# Refining a nanobody against a peptidase S26 domain

The target is a peptidase S26 domain-containing protein from unclassified Candidatus Saccharibacteria: MKIYRVTGESMEPTYSPGAILLGSGWVSSRPGRVAVLDSRACTRRTQSATGRNHIKRIRRIDQHGVWVEGDNAESSIDSRHVGYIGLEHIEAVIVKKIA

The starting binder is a 126-residue nanobody: QVQLQESGGGLVMTGGSLRLSCAVSGRTSSIDDIAWFRQAPGKEREFVSGMIWSTGTTYSADSVKDRFTISRDKTKNTVYLQMNSLKPEDTAVYYCAADTRYDDVTEIVAGNYNYWGQGTQVTVSS

Folding the sequences together gives this model.
Amino acid sequence: MKIYRVTGESMEPTYSPGAILLGSGWVSSRPGRVAVLDSRACTRRTQSATGRNHIKRIRRIDQHGVWVEGDNAESSIDSRHVGYIGLEHIEAVIVKKIA
Amino acid sequence: QVQLQESGGGLVMTGGSLRLSCAVSGRTSSIDDIAWFRQAPGKEREFVSGMIWSTGTTYSADSVKDRFTISRDKTKNTVYLQMNSLKPEDTAVYYCAADTRYDDVTEIVAGNYNYWGQGTQVTVSS
Repeated sequence: MKIYRVTGESMEPTYSPGAILLGSGWVSSRPGRVAVLDSRACTRRTQSATGRNHIKRIRRIDQHGVWVEGDNAESSIDSRHVGYIGLEHIEAVIVKKIA
Repeated sequence: QVQLQESGGGLVMTGGSLRLSCAVSGRTSSIDDIAWFRQAPGKEREFVSGMIWSTGTTYSADSVKDRFTISRDKTKNTVYLQMNSLKPEDTAVYYCAADTRYDDVTEIVAGNYNYWGQGTQVTVSS
């Protein structure tokens, strides 16, 4: 289990900046679940200097990979911009909000 | 840039209490999160307790959540860790750390904090 702090707005209103989430690498990726992605997953634009993680909802998984979207379309750079991502980029699935 | 200075460490008997302080200075408006980490000899730094700077939301590791409380004094820019019911396994150097980089989401591990204090030793004797 890993503890994550939300810092961006891409998952509003589901998760706001400051939310504290519990994630698991043992929970399978499935449509509807929220995933933490490694820094390389959405590389269409320049990554931050830190190369930190992204948080997005899994919309579909098929032969092309994983299609992910932030719940706040106005503030999310995701598959709508970069296309499918590889399953290897999924670090964890969010299992609950703990604060 | 952010500067952090811990104080309040020392020797205490099992079952005792200590209050650690972290004085925060510099560009404090850039802080996303302040957290306490600790490192016992031969071990990696581990997360203890943290606070979201803008909202004051707190969170703690399961191993300490019933015994340790993080708080702050907004007028002094000082963060505290109240440690109660101390055990020998709480013996470690305690560090205050800040994260000032805003991405989408950040795992709460030492490697994701970019400002650190010098540490303060806490020793719990039996």

The site includes the target strand from K2 to V6, the loop carrying T7, G8 and S10, and the stretch from R52 to K56. The binder's CDR3 pairs its backbone with that strand and loop, while CDR1 and CDR2 gather around target R5 and I20. Numbering is sequential along each chain and follows no antibody scheme.

All structures and binding outcomes here are computed, not measured. Each variant edits the working design, the best binder so far.

## CDR2 and the center of CDR3

The first variant combines I52K and T58D in CDR2, and is expected to be a much weaker binder. I52 originally rests against target R5 and G18, while T58 has no lasting contact. The variant cannot be placed reliably on the target. A lysine beside R5 may be repelled, but neither edit is tested alone.

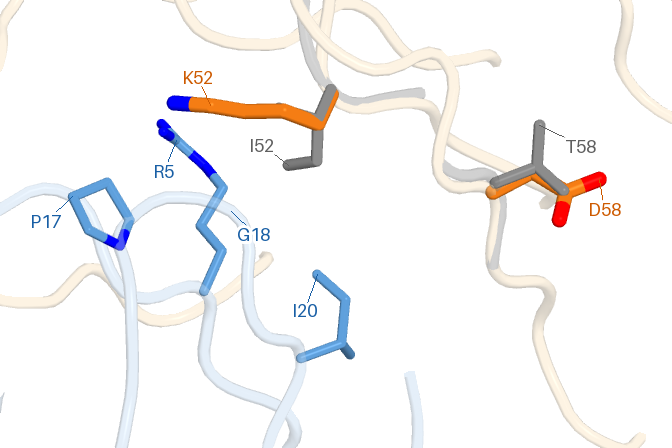
I52K and T58D near target R5, G18 and I20, with old side chains in gray, new ones in orange and target residues in blue. Each close-up shows one of several predicted models, with close polar atoms joined by dashes; the text follows the consensus of the predictions, so the two can differ.

With V105I in CDR3, expected binding is about the same. Either side chain nestles among target Y4, V6, V36, N53, H54 and I55, and isoleucine adds a backbone hydrogen bond to T7. This largely hydrophobic patch seems to accept the extra carbon without rewarding it, so V105 stays.

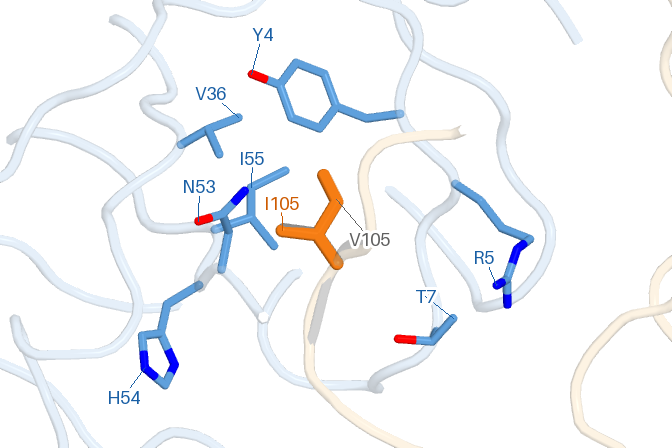
V105I among target Y4, V36, H54 and I55.

T106L is expected to make a far weaker binder. T106 pairs its backbone with target R5 and hydrogen-bonds to R52, whereas the leucine variant has no dependable pose. A larger, nonpolar side chain may fit poorly between these arginines.

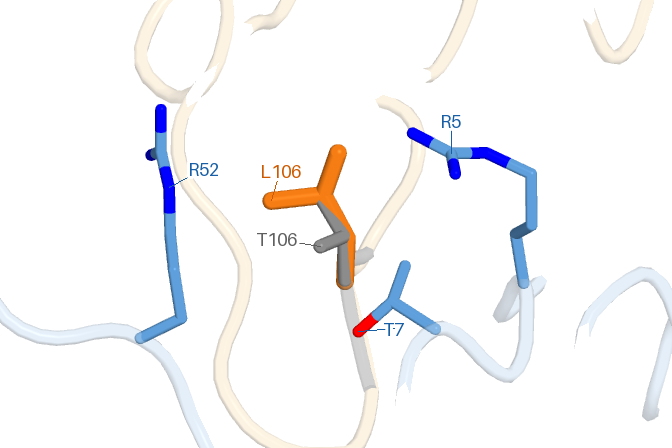
T106L beside target R5, T7 and R52.

Pairing V105I with Y113I gives what is expected to be a much weaker binder, with uncertain placement. Since V105I alone is neutral, suspicion falls on Y113I. The tyrosine only grazes target R5, so its contacts do not explain the loss; it may support the shape of CDR3.

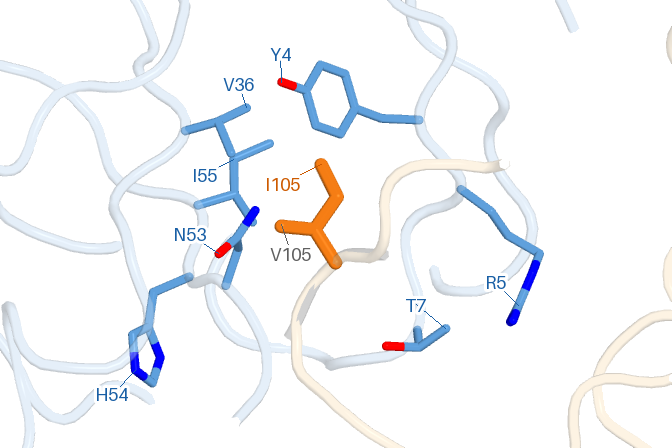
The V105I edit of this pair, with target Y4, V36, N53 and I55.

D104S is also expected to be a far weaker binder. D104 forms a salt bridge with target K56, hydrogen-bonds to S10 and the backbone of I55, and pairs its own backbone with T7 and G8. No trustworthy pose emerges with serine, which probably lacks the reach and charge to sustain this network.

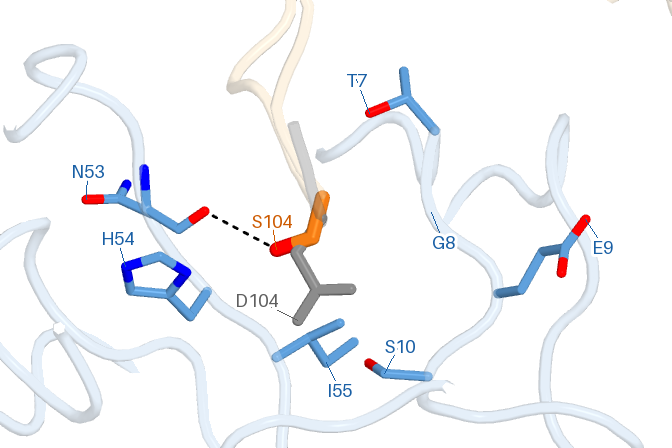
D104S near target T7, G8, S10 and I55.

Together, Y102R and D104E are expected to make a stronger binder, which becomes the working design. Position 102 only brushes target T7 before and after. E104 keeps the K56 salt bridge and the hydrogen bonds, though it no longer packs against I55. Elsewhere, binder F47 meets target I3 and binder T106 leans on R52, while binder I108 leaves Y4. Glutamate's extra length may let the loop settle differently, but the gain cannot be assigned to either edit.

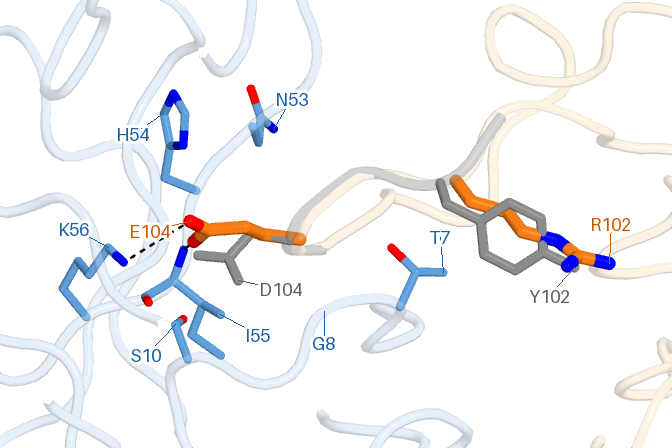
D104E and Y102R with target T7, S10, H54 and K56.

## Around target R5

D32L in CDR1 is expected to yield a stronger binder, and joins Y102R and D104E in the working design. It trades a salt bridge with target R5 for glancing contact with R5 and T7. Binder E104 gains a hydrogen bond to H54 and packing against I55, while binder D99, R101 and D103 give up contacts with R52 or G8. The contacts offer no simple explanation, though an exposed salt bridge often contributes little because water competes for the charges.

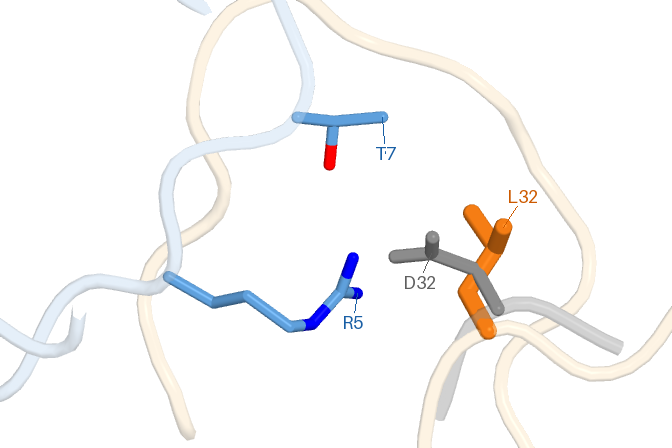
D32L beside target R5 and T7.

A much weaker binder is expected from L32D with T106R. D32 restores its salt bridge to target R5, undoing the previous favorable edit. R106 keeps the backbone pairing but presses a positive charge against R5, and that repulsion plausibly deepens the loss.

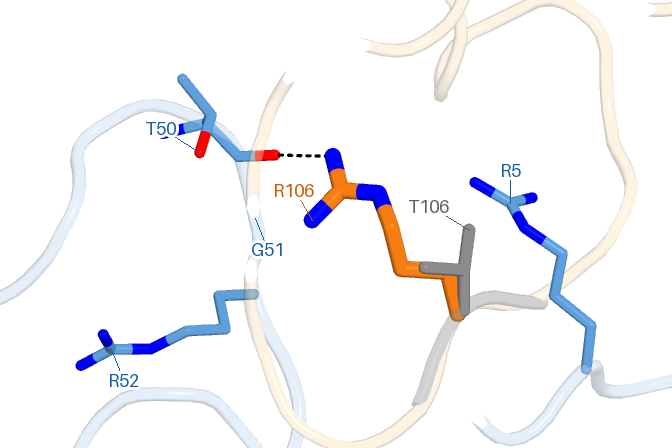
T106R near target R5, G51 and R52.

The variant carrying I52T and D99S is expected to be a weaker binder. I52 lies against target R5 and I20, whereas the smaller threonine scarcely reaches G18 and I20. At binder position 99, a salt bridge to R5 becomes a hydrogen bond. Either change could loosen the hold on that arginine.

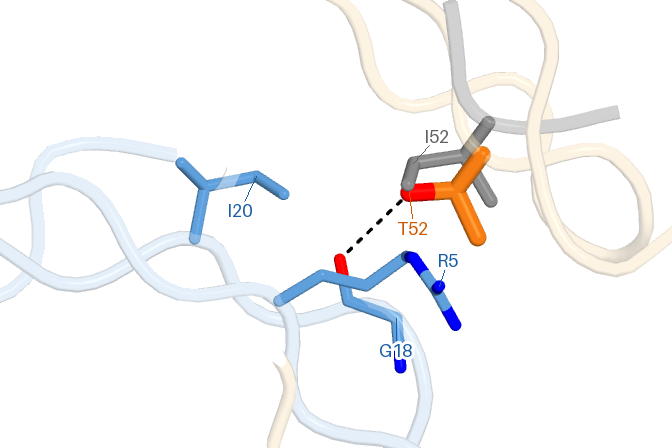
I52T with target R5, G18 and I20.

## Along the target strand from K2 to R5

E107V with G111Y is expected to give a weaker binder. Valine still touches target K2 and Y4 and removes a negative charge near target E91, which might look helpful. Position 111 makes no consistent contact as glycine or tyrosine. The contacts leave the loss unexplained, although replacing a glycine can strain a loop.

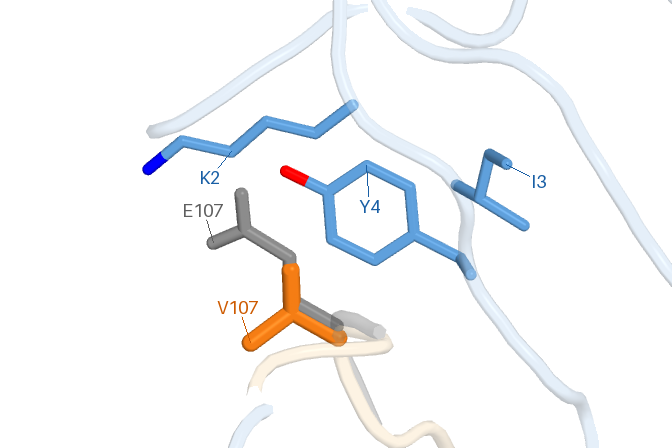
E107V against target K2, I3 and Y4.

Combining D99E and E107K is expected to produce a far weaker binder. E99 keeps its charge yet loses the salt bridge to target R5, suggesting that length matters here. K107 retains packing against K2 and Y4, but exchanges a like-charge neighbor, E91, for another, K2. Both edits may contribute.

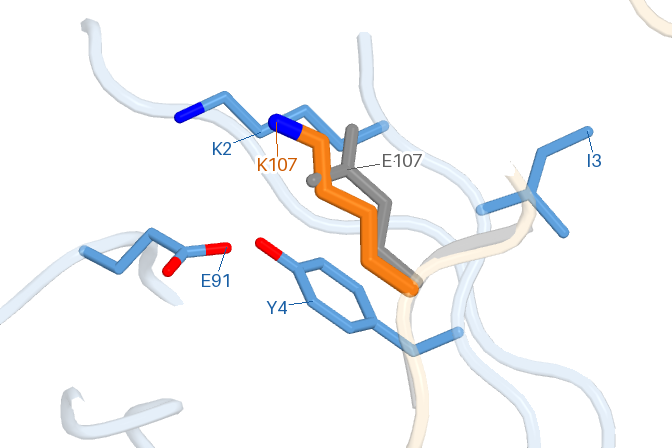
E107K near target K2, Y4 and E91.

With D33Y and T106S, the nanobody is again expected to be a much weaker binder. Y33 keeps contact with target R5 and adds T7, and S106 preserves the backbone pairing with R5. Despite some new CDR3 contacts, binder F47 loses I3, I52 loses R5, and E104 loses its hydrogen bond to H54. The bulky ring may shift the interface, but the serine could also be responsible.

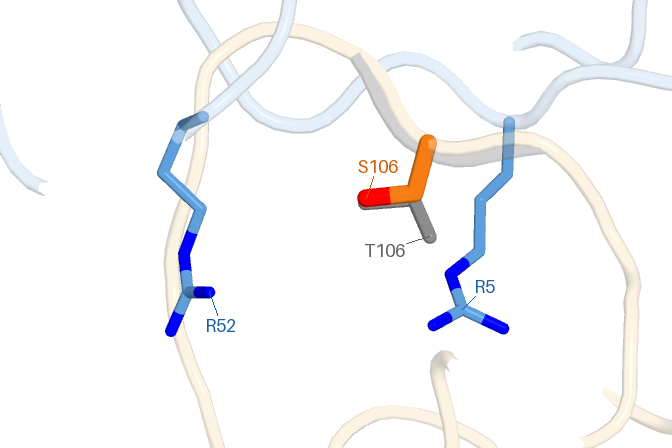
T106S beside target R5 and R52.

D33Y with I108Y is likewise expected to be a far weaker binder. In the working design, D33 lies against target R5, and I108 both packs and pairs backbones with I3. The variant has no reliable pose to inspect, so crowding by either tyrosine remains a guess.

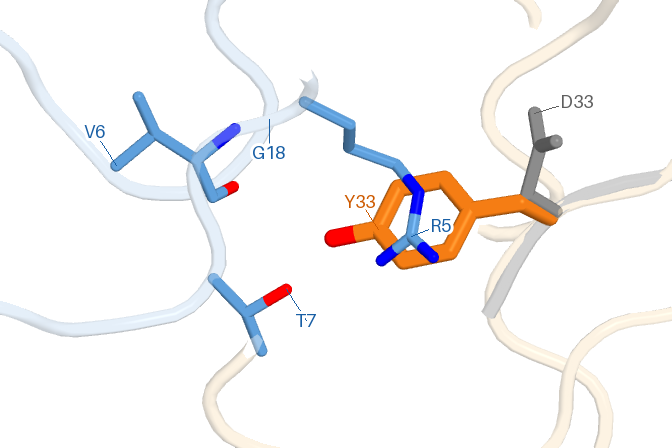
D33Y near target R5, T7 and G18, with the variant laid onto the working design's pose.

## The S10 and K56 patch and the neighboring strand

E104F is expected to be a weaker binder. Phenylalanine preserves backbone pairing with target T7 and G8 and rests against R52 and H54, but loses the K56 salt bridge and the hydrogen bonds to S10, H54 and I55. Ring packing appears to be an incomplete substitute for an acid here.

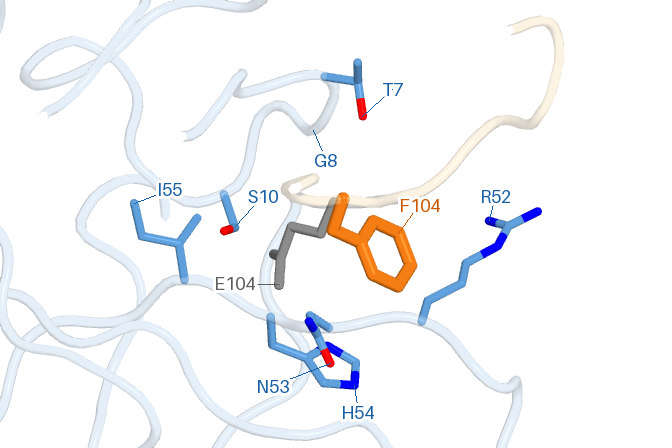
E104F among target T7, S10, R52 and H54.

For I108R, the expectation is a much weaker binder. The backbone bond to target I3 survives, but the packing against I3 disappears and the new positive charge sits near R5. Lost hydrophobic contact and repulsion are both likely causes.

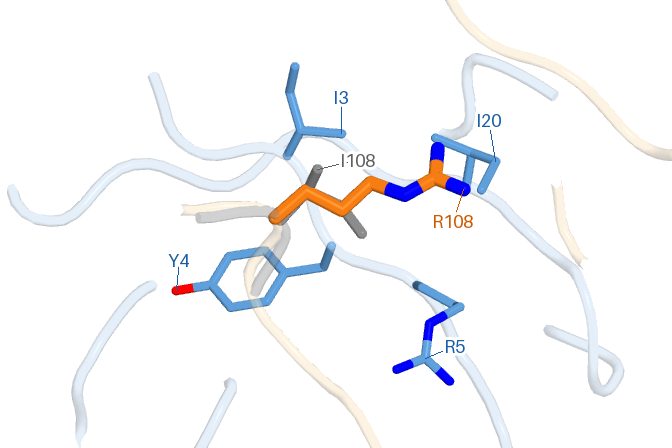
I108R near target I3, Y4 and R5.

L32I with E104D is expected to be about as strong a binder as the working design, which stays unchanged. I32 settles against target R5, which leucine only skims. D104 loses the H54 hydrogen bond and I55 packing but still engages S10, K56 and the I55 backbone. Either acid seems workable, although the edits could be offsetting each other.

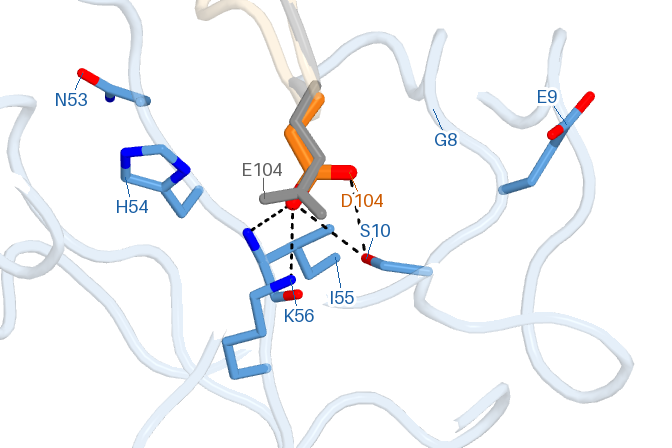
E104D with target S10, H54, I55 and K56.

## CDR1 and the base of CDR3

L32N is expected to make a weaker binder. Asparagine sits more closely against target T7 than leucine does, while binder E104 loses its hydrogen bond to H54. Taken with the aspartate and isoleucine variants, this suggests that position 32 prefers a nonpolar side chain, perhaps through an indirect effect on the loops.

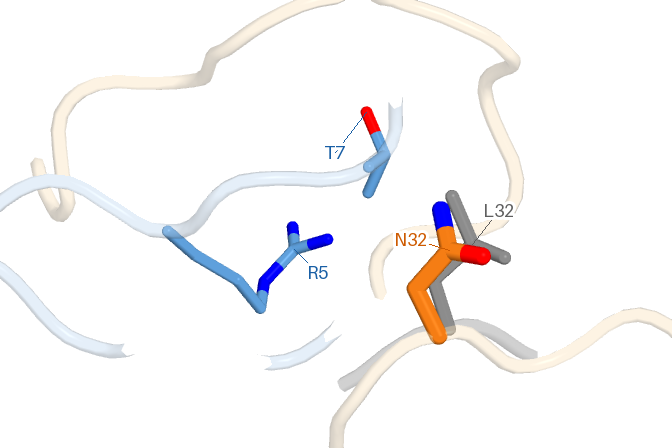
L32N beside target R5 and T7.

A far weaker binder is expected from D99P. The salt bridge to target R5 dwindles to a faint contact, and new contacts from binder E104 to N53 and V105 to V36 do not compensate. Proline may also distort the base of CDR3, so charge need not be the whole cause.

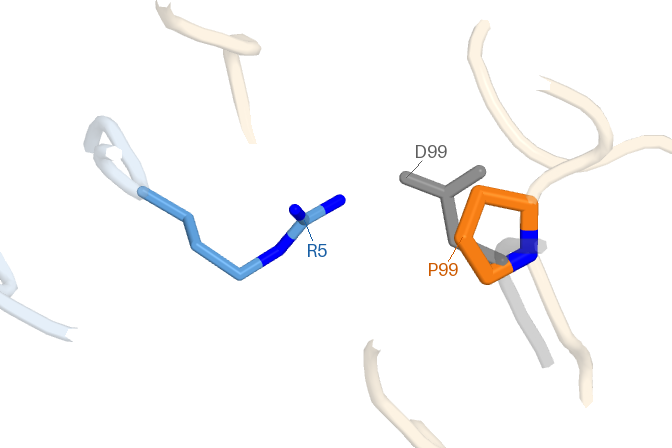
D99P next to target R5.

## The whole interface

The best design overall carries D32L, Y102R and D104E, and is expected to be a much stronger binder than the starting nanobody, with a confidently modelled interface.

Its sequence is: QVQLQESGGGLVMTGGSLRLSCAVSGRTSSILDIAWFRQAPGKEREFVSGMIWSTGTTYSADSVKDRFTISRDKTKNTVYLQMNSLKPEDTAVYYCAADTRRDEVTEIVAGNYNYWGQGTQVTVSS

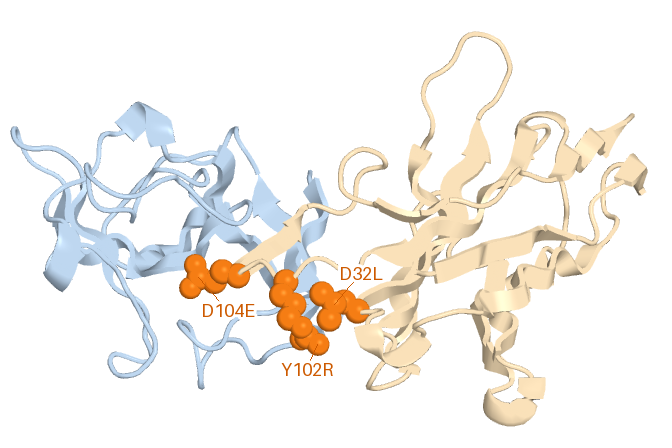
The final complex, with the target in pale blue, the binder in pale orange and the side chains that differ from the start as orange spheres.

The predictions favor a CDR3 that pairs its backbone with the target through positions 104, 106 and 108. Position 104 needs an acid, glutamate or aspartate, facing target S10 and K56. Valine or isoleucine suits position 105 against Y4, V6 and I55, threonine fares best at 106, and isoleucine at 108 covers I3.

Around target R5, the predictions favor aspartate at binder position 99 and an aliphatic residue at 32. They also support keeping D33, I52 and Y113, though that evidence comes from paired edits. The changes to avoid are positive charges close to R5, loss of the acid at 104, and bulky replacements at 33, 106 or 108.